Reshaping a minibinder against a bifunctional adenosylcobalamin biosynthesis protein

An arginine in a glycine-rich loop marked this site, and all three helices of the starting minibinder reached it. The target was a bifunctional adenosylcobalamin biosynthesis protein from Pseudomonadota. All structures and effects on binding described here were computed predictions, not measurements.

Target sequence: MTKPRTILVLGGARSGKSRHAQSLAEAMTCQGCFIATAQAWDDEMRDRIARHQADRDERWTTVEAPLALPEALAEHARADRVVLVDCLTLWLTNLLLGEADLAAAGEALVAALADAPGPVVLVSNEVGFGIVPDNALARRFRDAQGMLNQRLARVCDATDLVVAGLPMRLSGEK

Starting binder sequence: NEYEELAEEVEEMLEELEREGEDYSDYFILRPLEFVLKVALTNPNFREFADALVEIFLPEFRRAFEAARAAR

Predicted starting complex, target first:
Amino acid sequence: MTKPRTILVLGGARSGKSRHAQSLAEAMTCQGCFIATAQAWDDEMRDRIARHQADRDERWTTVEAPLALPEALAEHARADRVVLVDCLTLWLTNLLLGEADLAAAGEALVAALADAPGPVVLVSNEVGFGIVPDNALARRFRDAQGMLNQRLARVCDATDLVVAGLPMRLSGEK
Amino acid sequence: NEYEELAEEVEEMLEELEREGEDYSDYFILRPLEFVLKVALTNPNFREFADALVEIFLPEFRRAFEAARAAR
């Protein structure tokens, strides 16, 4: 029995990771579901979210899940419709502001991904190498993001790293 | 003050993203960062969170924007 393909896309700021992830997703299925983790913090952000939705072609539907990402993934993943999540870093930032249990949320996402009945592409930042934050919240975040990325890399069929617009397959088949 | 200067720096990054074409995740990370920095000017309860977001994101964004400007 063929398992749905899951791909983790990592990259830094201005790496082109979102563009690469969208290209991967569009190659998988004719229809797509974009799960946006952005929150509209003011009217300008709401307009930007709406504009991004309008700029996507008709293959895509958009679901907003700034907090309930594991639930949205479970609801919207289907065999004939790839789910594109952009991004896990913002999702964790939302959770941090709300003082949620980041480890528990990460475990819920890993479980939802393992049970997903359709293909999934996930976008996450590769957070800073080497610098130990002085701020306790920043340390919590870095640890949670790093652990989530490690867990997802083990569960996903493939992991790509995007640097300067150039994708590199770190693990998994082409 | 420090938060005001940081917010102006992030605002310049956001303006540059808009001119050059934005990456979805970059905008939606920087915009809340700008917002929290501005709130931290007058609300001390947000300063620890603002400091954390700066430490998590700003060094990488600085490097990325400097690299992009150098390539132009």
């Amino acid at each position: 029995m063929t398992k749905p393909r899951t791909i983790l896309v990592l990259g830094g700021a201005r790496s082109g990771k979102s563009r690469h992830a969208q290209s991967l997703a569009e190659a998988m299925t004719c229809q797509g579901c974009f799960i946006a983790t952005a929150q509209a913090w003011d009217d300008e952000m709401r307009d930007r979210i709406a504009r991004h939705q309008a700029d996507r072609d008709e293959r895509w539907t958009t679901v907003e899940a700034p907090l309930a990402l594991p639930e949205a993934l479970a609801e919207h993943a289907r065999a004939d419709r790839v789910v594109l999540v952009d991004c896990l870093t913002l999702w964790l930032t939302n959770l941090l502001l709300g003082e949620a249990d980041l480890a528990a949320a990460g475990e819920a996402l890993v479980a939802a991904l393992a049970d997903a009945p359709g293909p999934v592409v996930l976008v996450s930042n590769e957070v800073g190498f080497g610098i130990v934050p002085d701020n306790a919240l920043a340390r919590r975040f870095r640890d949670a993001q790093g652990m989530l990325n490690q867990r997802l890399a083990r569960v996903c069929d493939a992991t790509d790293l995007v640097v300067a617009g150039l994708p590199m397959r770190l693990s998994g088949e082409k | 003050n420090e938060y005001e200067e940081l917010a102006e720096e992030v605002e310049e990054m956001l303006e540059e993203l808009e001119r050059e074409g934005e990456d979805y995740s970059d905008y939606f990370i920087l915009r809340p960062l700008e917002f929290v920095l501005k709130v931290a000017l007058t609300n001390p309860n947000f300063r620890e969170f603002a400091d954390a977001l700066v430490e998590i994101f700003l060094p990488e964004f600085r490097r990325a924007f400097e690299a992009a400007r150098a390539a132009r």

That arginine was the target's Arg14. Each step placed one binder mutation in the baseline, the best design up to that point.

For binding to the target, E60D was predicted to be beneficial. In the binder's third helix, Glu60 had rested against the target's Gly12 and Ala13 and hydrogen-bonded to the Ala13 backbone. The shorter aspartate only grazed Ala13. These losses did not explain the gain, though holding a charge back from the loop may have helped. E60D entered the baseline.

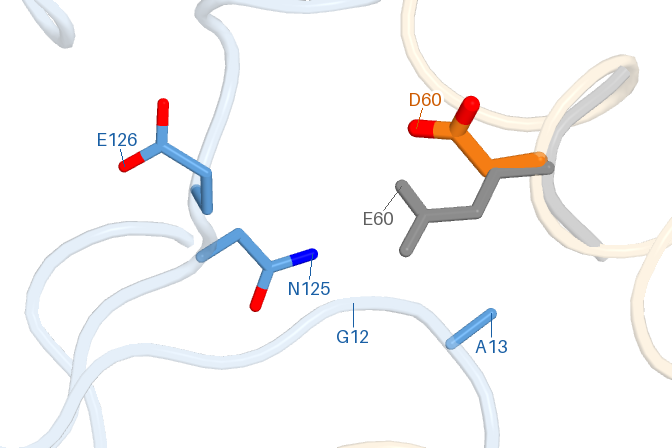
E60D near the target's Gly12 and Ala13, with the old side chain gray, the new one orange and target residues blue. These views use one predicted model apiece and draw its polar contacts as dashes; the description keeps to bonds found in a majority of the models.

Against the baseline, the F49M variant roughly tied on predicted affinity. Methionine covered the same target leucines, Leu96, Leu97 and Leu137, as the third-helix phenylalanine had. This patch apparently accepted a flexible hydrophobic chain as readily as a ring. The baseline kept Phe49.

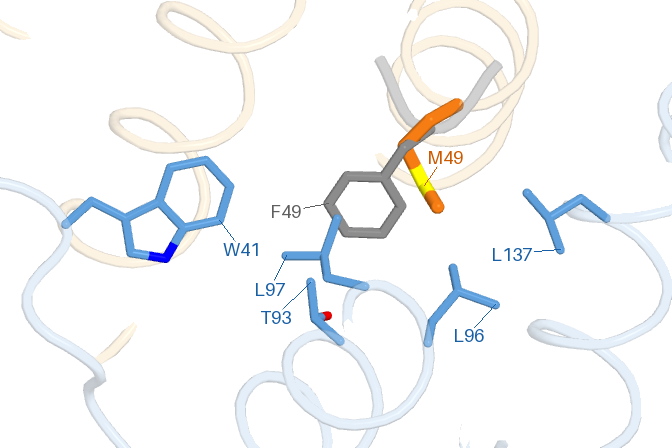
F49M with the target's Leu96, Leu97 and Leu137.

I56Y, when placed in the baseline, seemed highly unfavorable to modelled binding. Ile56, also in the third helix, had fitted against the target's Ala138 and Phe141. Tyrosine kept Phe141 but left Ala138 and reached Val127 and Arg142, which suggested that it was too large for the original niche.

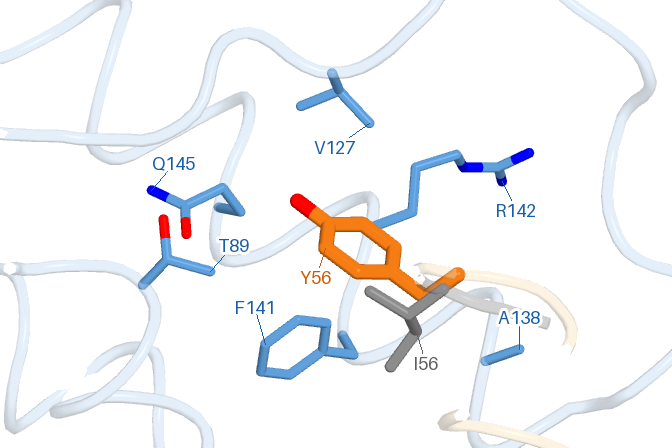
I56Y among the target's Val127, Ala138, Phe141 and Arg142.

L53D left the design a much weaker binder in the prediction. Leu53 in the third helix had only brushed the target's Thr93, yet aspartate made no lasting target contact and the binder shifted on the site. The leucine probably supported the binder's hydrophobic packing, where a charge would be costly to bury.

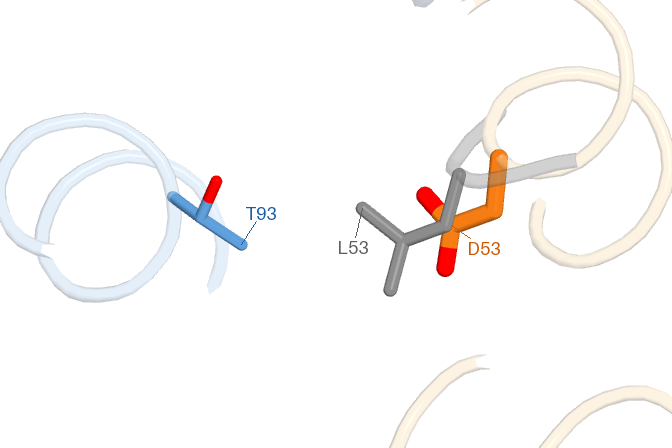
L53D beside the target's Thr93.

Under R31L, the predicted affinity moved upward. Arg31 in the second helix had formed salt bridges with the target's Asp42 and Glu44 and leaned on Met45. Leucine gave up those bridges and lay against Met45 and Arg48, while the binder's Ile29 gained contact with the target's Cys87 and Thr89. Nonpolar packing seemed worth more here than ion pairs, which must compete with water. The baseline became E60D+R31L.

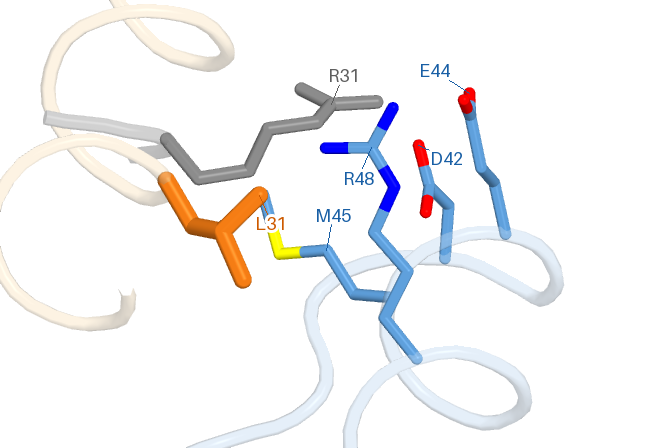
R31L with the target's Asp42, Glu44, Met45 and Arg48.

For binding to the target, F28K was predicted to be severely detrimental. The second-helix ring had nestled among the target's Ala38, Arg48, Ile49 and His52. Lysine turned toward Leu90 and Asp86, forming a salt bridge and a backbone hydrogen bond with the latter. These apparently could not repay the loss of the aromatic packing.

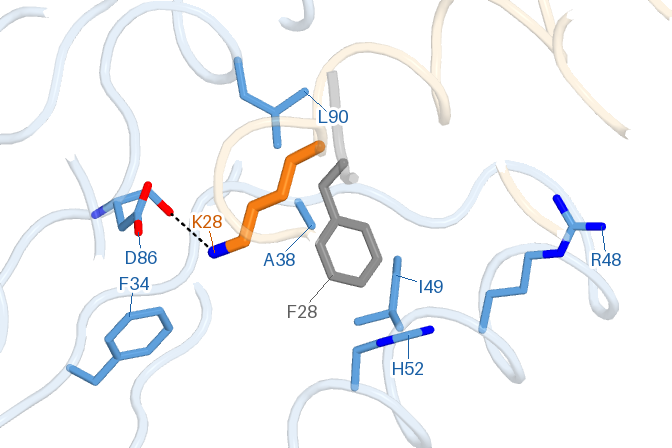
F28K among the target's Ala38, Arg48, Ile49, His52, Asp86 and Leu90.

Against the baseline, the F35A variant lost on computed affinity. Phe35, further along the second helix, had covered the target's Trp41 and Met45, whereas alanine reached only Trp41. A methyl group probably buried too little of this hydrophobic surface.

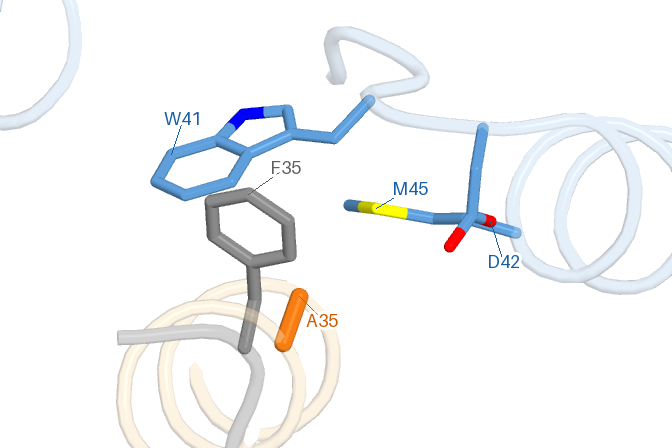
F35A beside the target's Trp41 and Met45.

L17Q appeared strongly unfavorable to predicted binding. Leu17 in the first helix had lain against the target's Arg14. Glutamine hydrogen-bonded to that arginine instead, while the binder's Glu16 lost its salt bridge to it and Asp26 stopped packing against it. Nonpolar support may have held the long arginine side chain in place for its other partners.

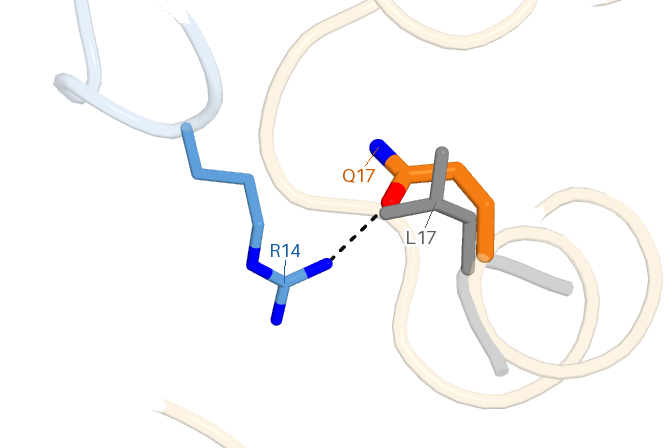
L17Q next to the target's Arg14.

L31A left the design a weaker binder, as modelled. Alanine scarcely reached the target's Met45 and Arg48, both of which leucine had covered. This suggested that the earlier gain depended on leucine's hydrophobic bulk, and not simply on removing arginine. Leu31 stayed.

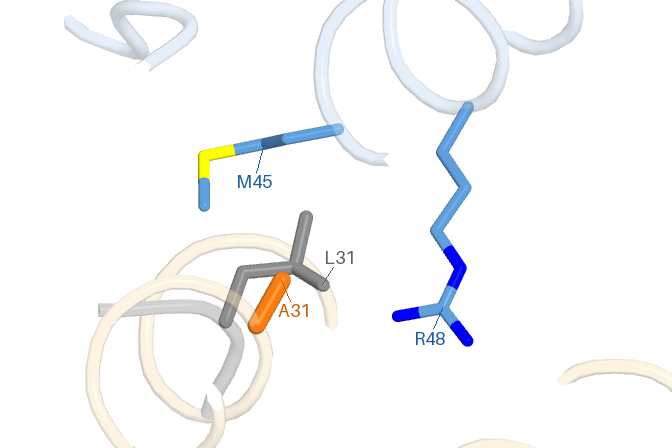
L31A with the target's Met45 and Arg48.

Under I56F, the expected affinity moved downward, though less steeply than with tyrosine. Phenylalanine likewise kept the target's Phe141 and lost Ala138, extending to Val127, Arg142 and Gln145. Both rings touched more of the target than isoleucine yet fared worse, so fit probably mattered more than reach. Tyrosine's hydroxyl may have added a further penalty.

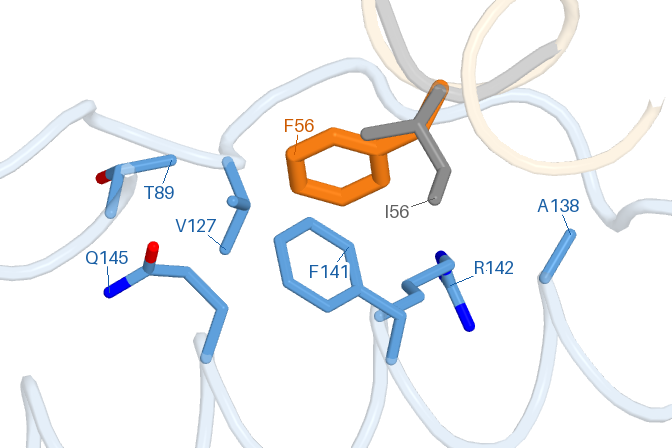
I56F among the target's Val127, Ala138, Phe141, Arg142 and Gln145.

For binding to the target, E34H was predicted to be about neutral. Glu34 in the second helix had formed a salt bridge with the target's Arg48, while histidine only skimmed Arg48 and Glu44. The bridge seemed to contribute little, and the mutation was not carried forward.

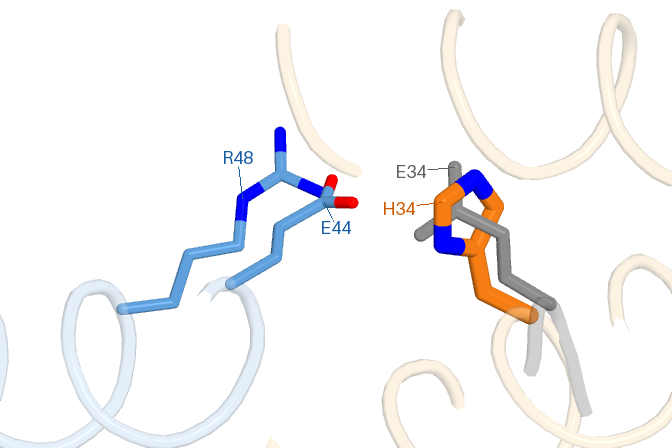
E34H near the target's Glu44 and Arg48.

Against the baseline, the E34Q variant came out about level on predicted affinity. Glutamine replaced the salt bridge to the target's Arg48 with a hydrogen bond. Like histidine, it suggested that this position did not need a negative charge. The baseline retained Glu34.

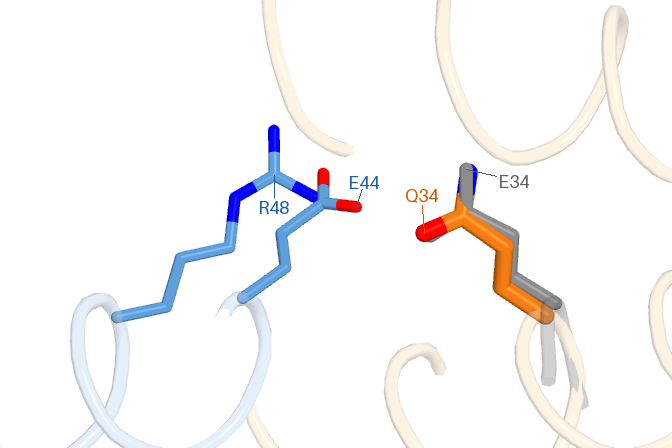
E34Q near the target's Glu44 and Arg48.

F61V, when placed in the baseline, seemed unfavorable to computed binding. Phe61 in the third helix had pressed against the target's Ala13, which valine hardly reached. A large side chain was probably needed to fill the space beside so small a target residue.

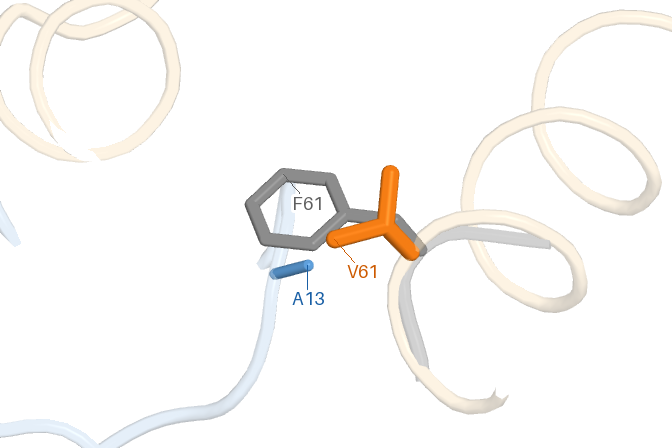
F61V beside the target's Ala13.

E16D left the design about as good a binder in the prediction. The shorter acid in the first helix lost the salt bridge to the target's Arg14 and found no stable replacement. That bridge appeared dispensable, so losing it was unlikely to explain the L17Q result alone. Glu16 remained.

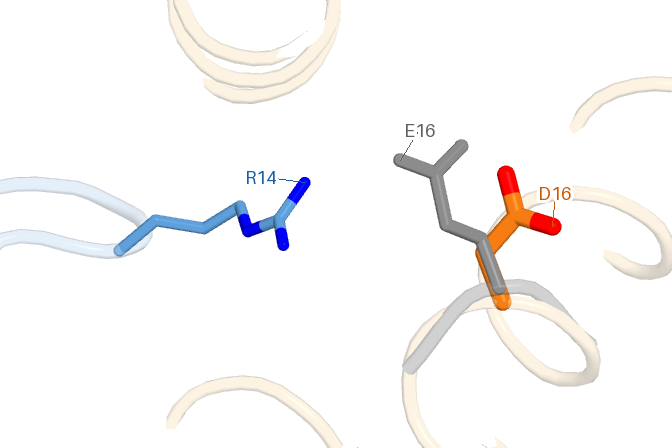
E16D next to the target's Arg14.

Under D51F, the predicted affinity fell sharply. Asp51 in the third helix had made only glancing contact with the target's Asn135, and phenylalanine packed against it. The added contact did not account for the drop, although a large nonpolar ring may have been a poor match for this polar loop.

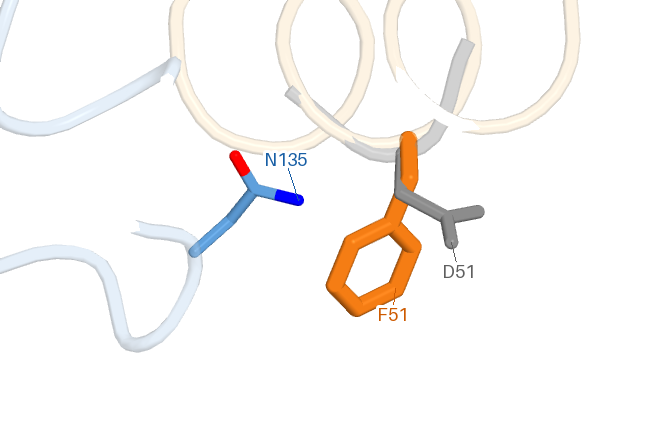
D51F beside the target's Asn135.

For binding to the target, P32T was predicted to be beneficial. Pro32 had sat within the second helix against the target's Leu90 and Thr93. Threonine touched these only lightly, along with Trp41, Met45 and Leu97, and the binder's Tyr24 gained contact with the target's Ala38. Restoring the backbone amide hydrogen that proline lacks may have let the helix settle better, but the contacts gave no clear cause. P32T joined the baseline.

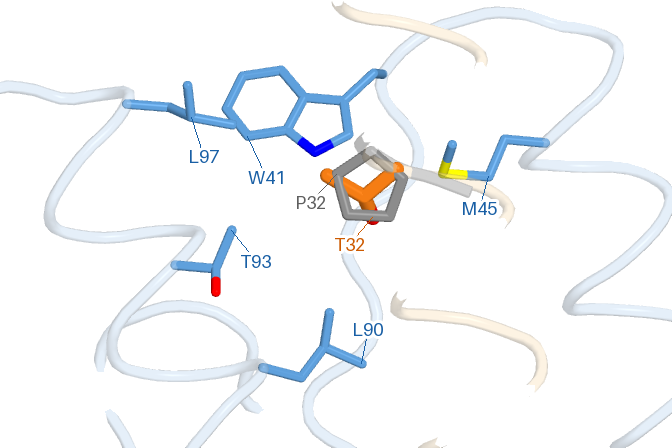
P32T among the target's Trp41, Met45, Leu90, Thr93 and Leu97.

The best design overall was E60D+R31L+P32T. Its predicted binding was far better than that of the starting design, and its interface was modelled with confidence.

Final binder sequence: NEYEELAEEVEEMLEELEREGEDYSDYFILLTLEFVLKVALTNPNFREFADALVEIFLPDFRRAFEAARAAR

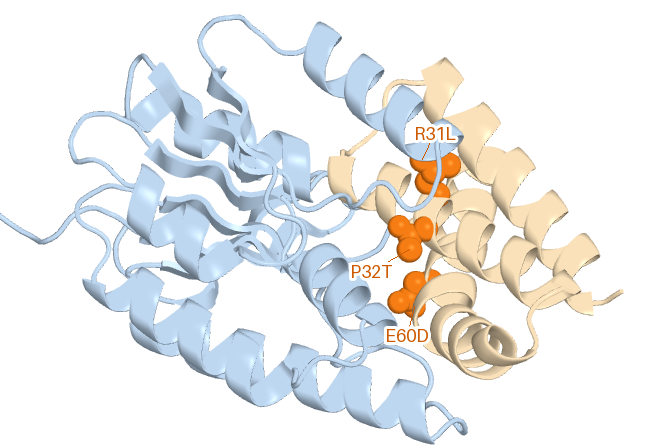
The whole final complex, with the target pale blue, the binder pale orange and the side chains of E60D+R31L+P32T as orange spheres.

The predictions favored a binder whose interface was carried by well-fitted hydrophobic side chains. These were Leu17 against the target's Arg14, Phe28 between Ala38 and His52, Leu31 beside Arg48, Phe35 on Trp41, Ile56 against Ala138 and Phe141, and Phe61 over Ala13. Leu53 also mattered near the target's Thr93, while either phenylalanine or methionine served at binder position 49. Aspartate was preferred to glutamate at position 60, and threonine to proline at 32. The salt bridges from binder positions 16 and 34 appeared optional.

The changes to avoid, by the same predictions, were polar or charged side chains at binder positions 17, 28 and 53, small ones at 31, 35 and 61, and aromatic rings at 51 and 56. A new hydrogen bond or salt bridge did not make up for lost hydrophobic packing.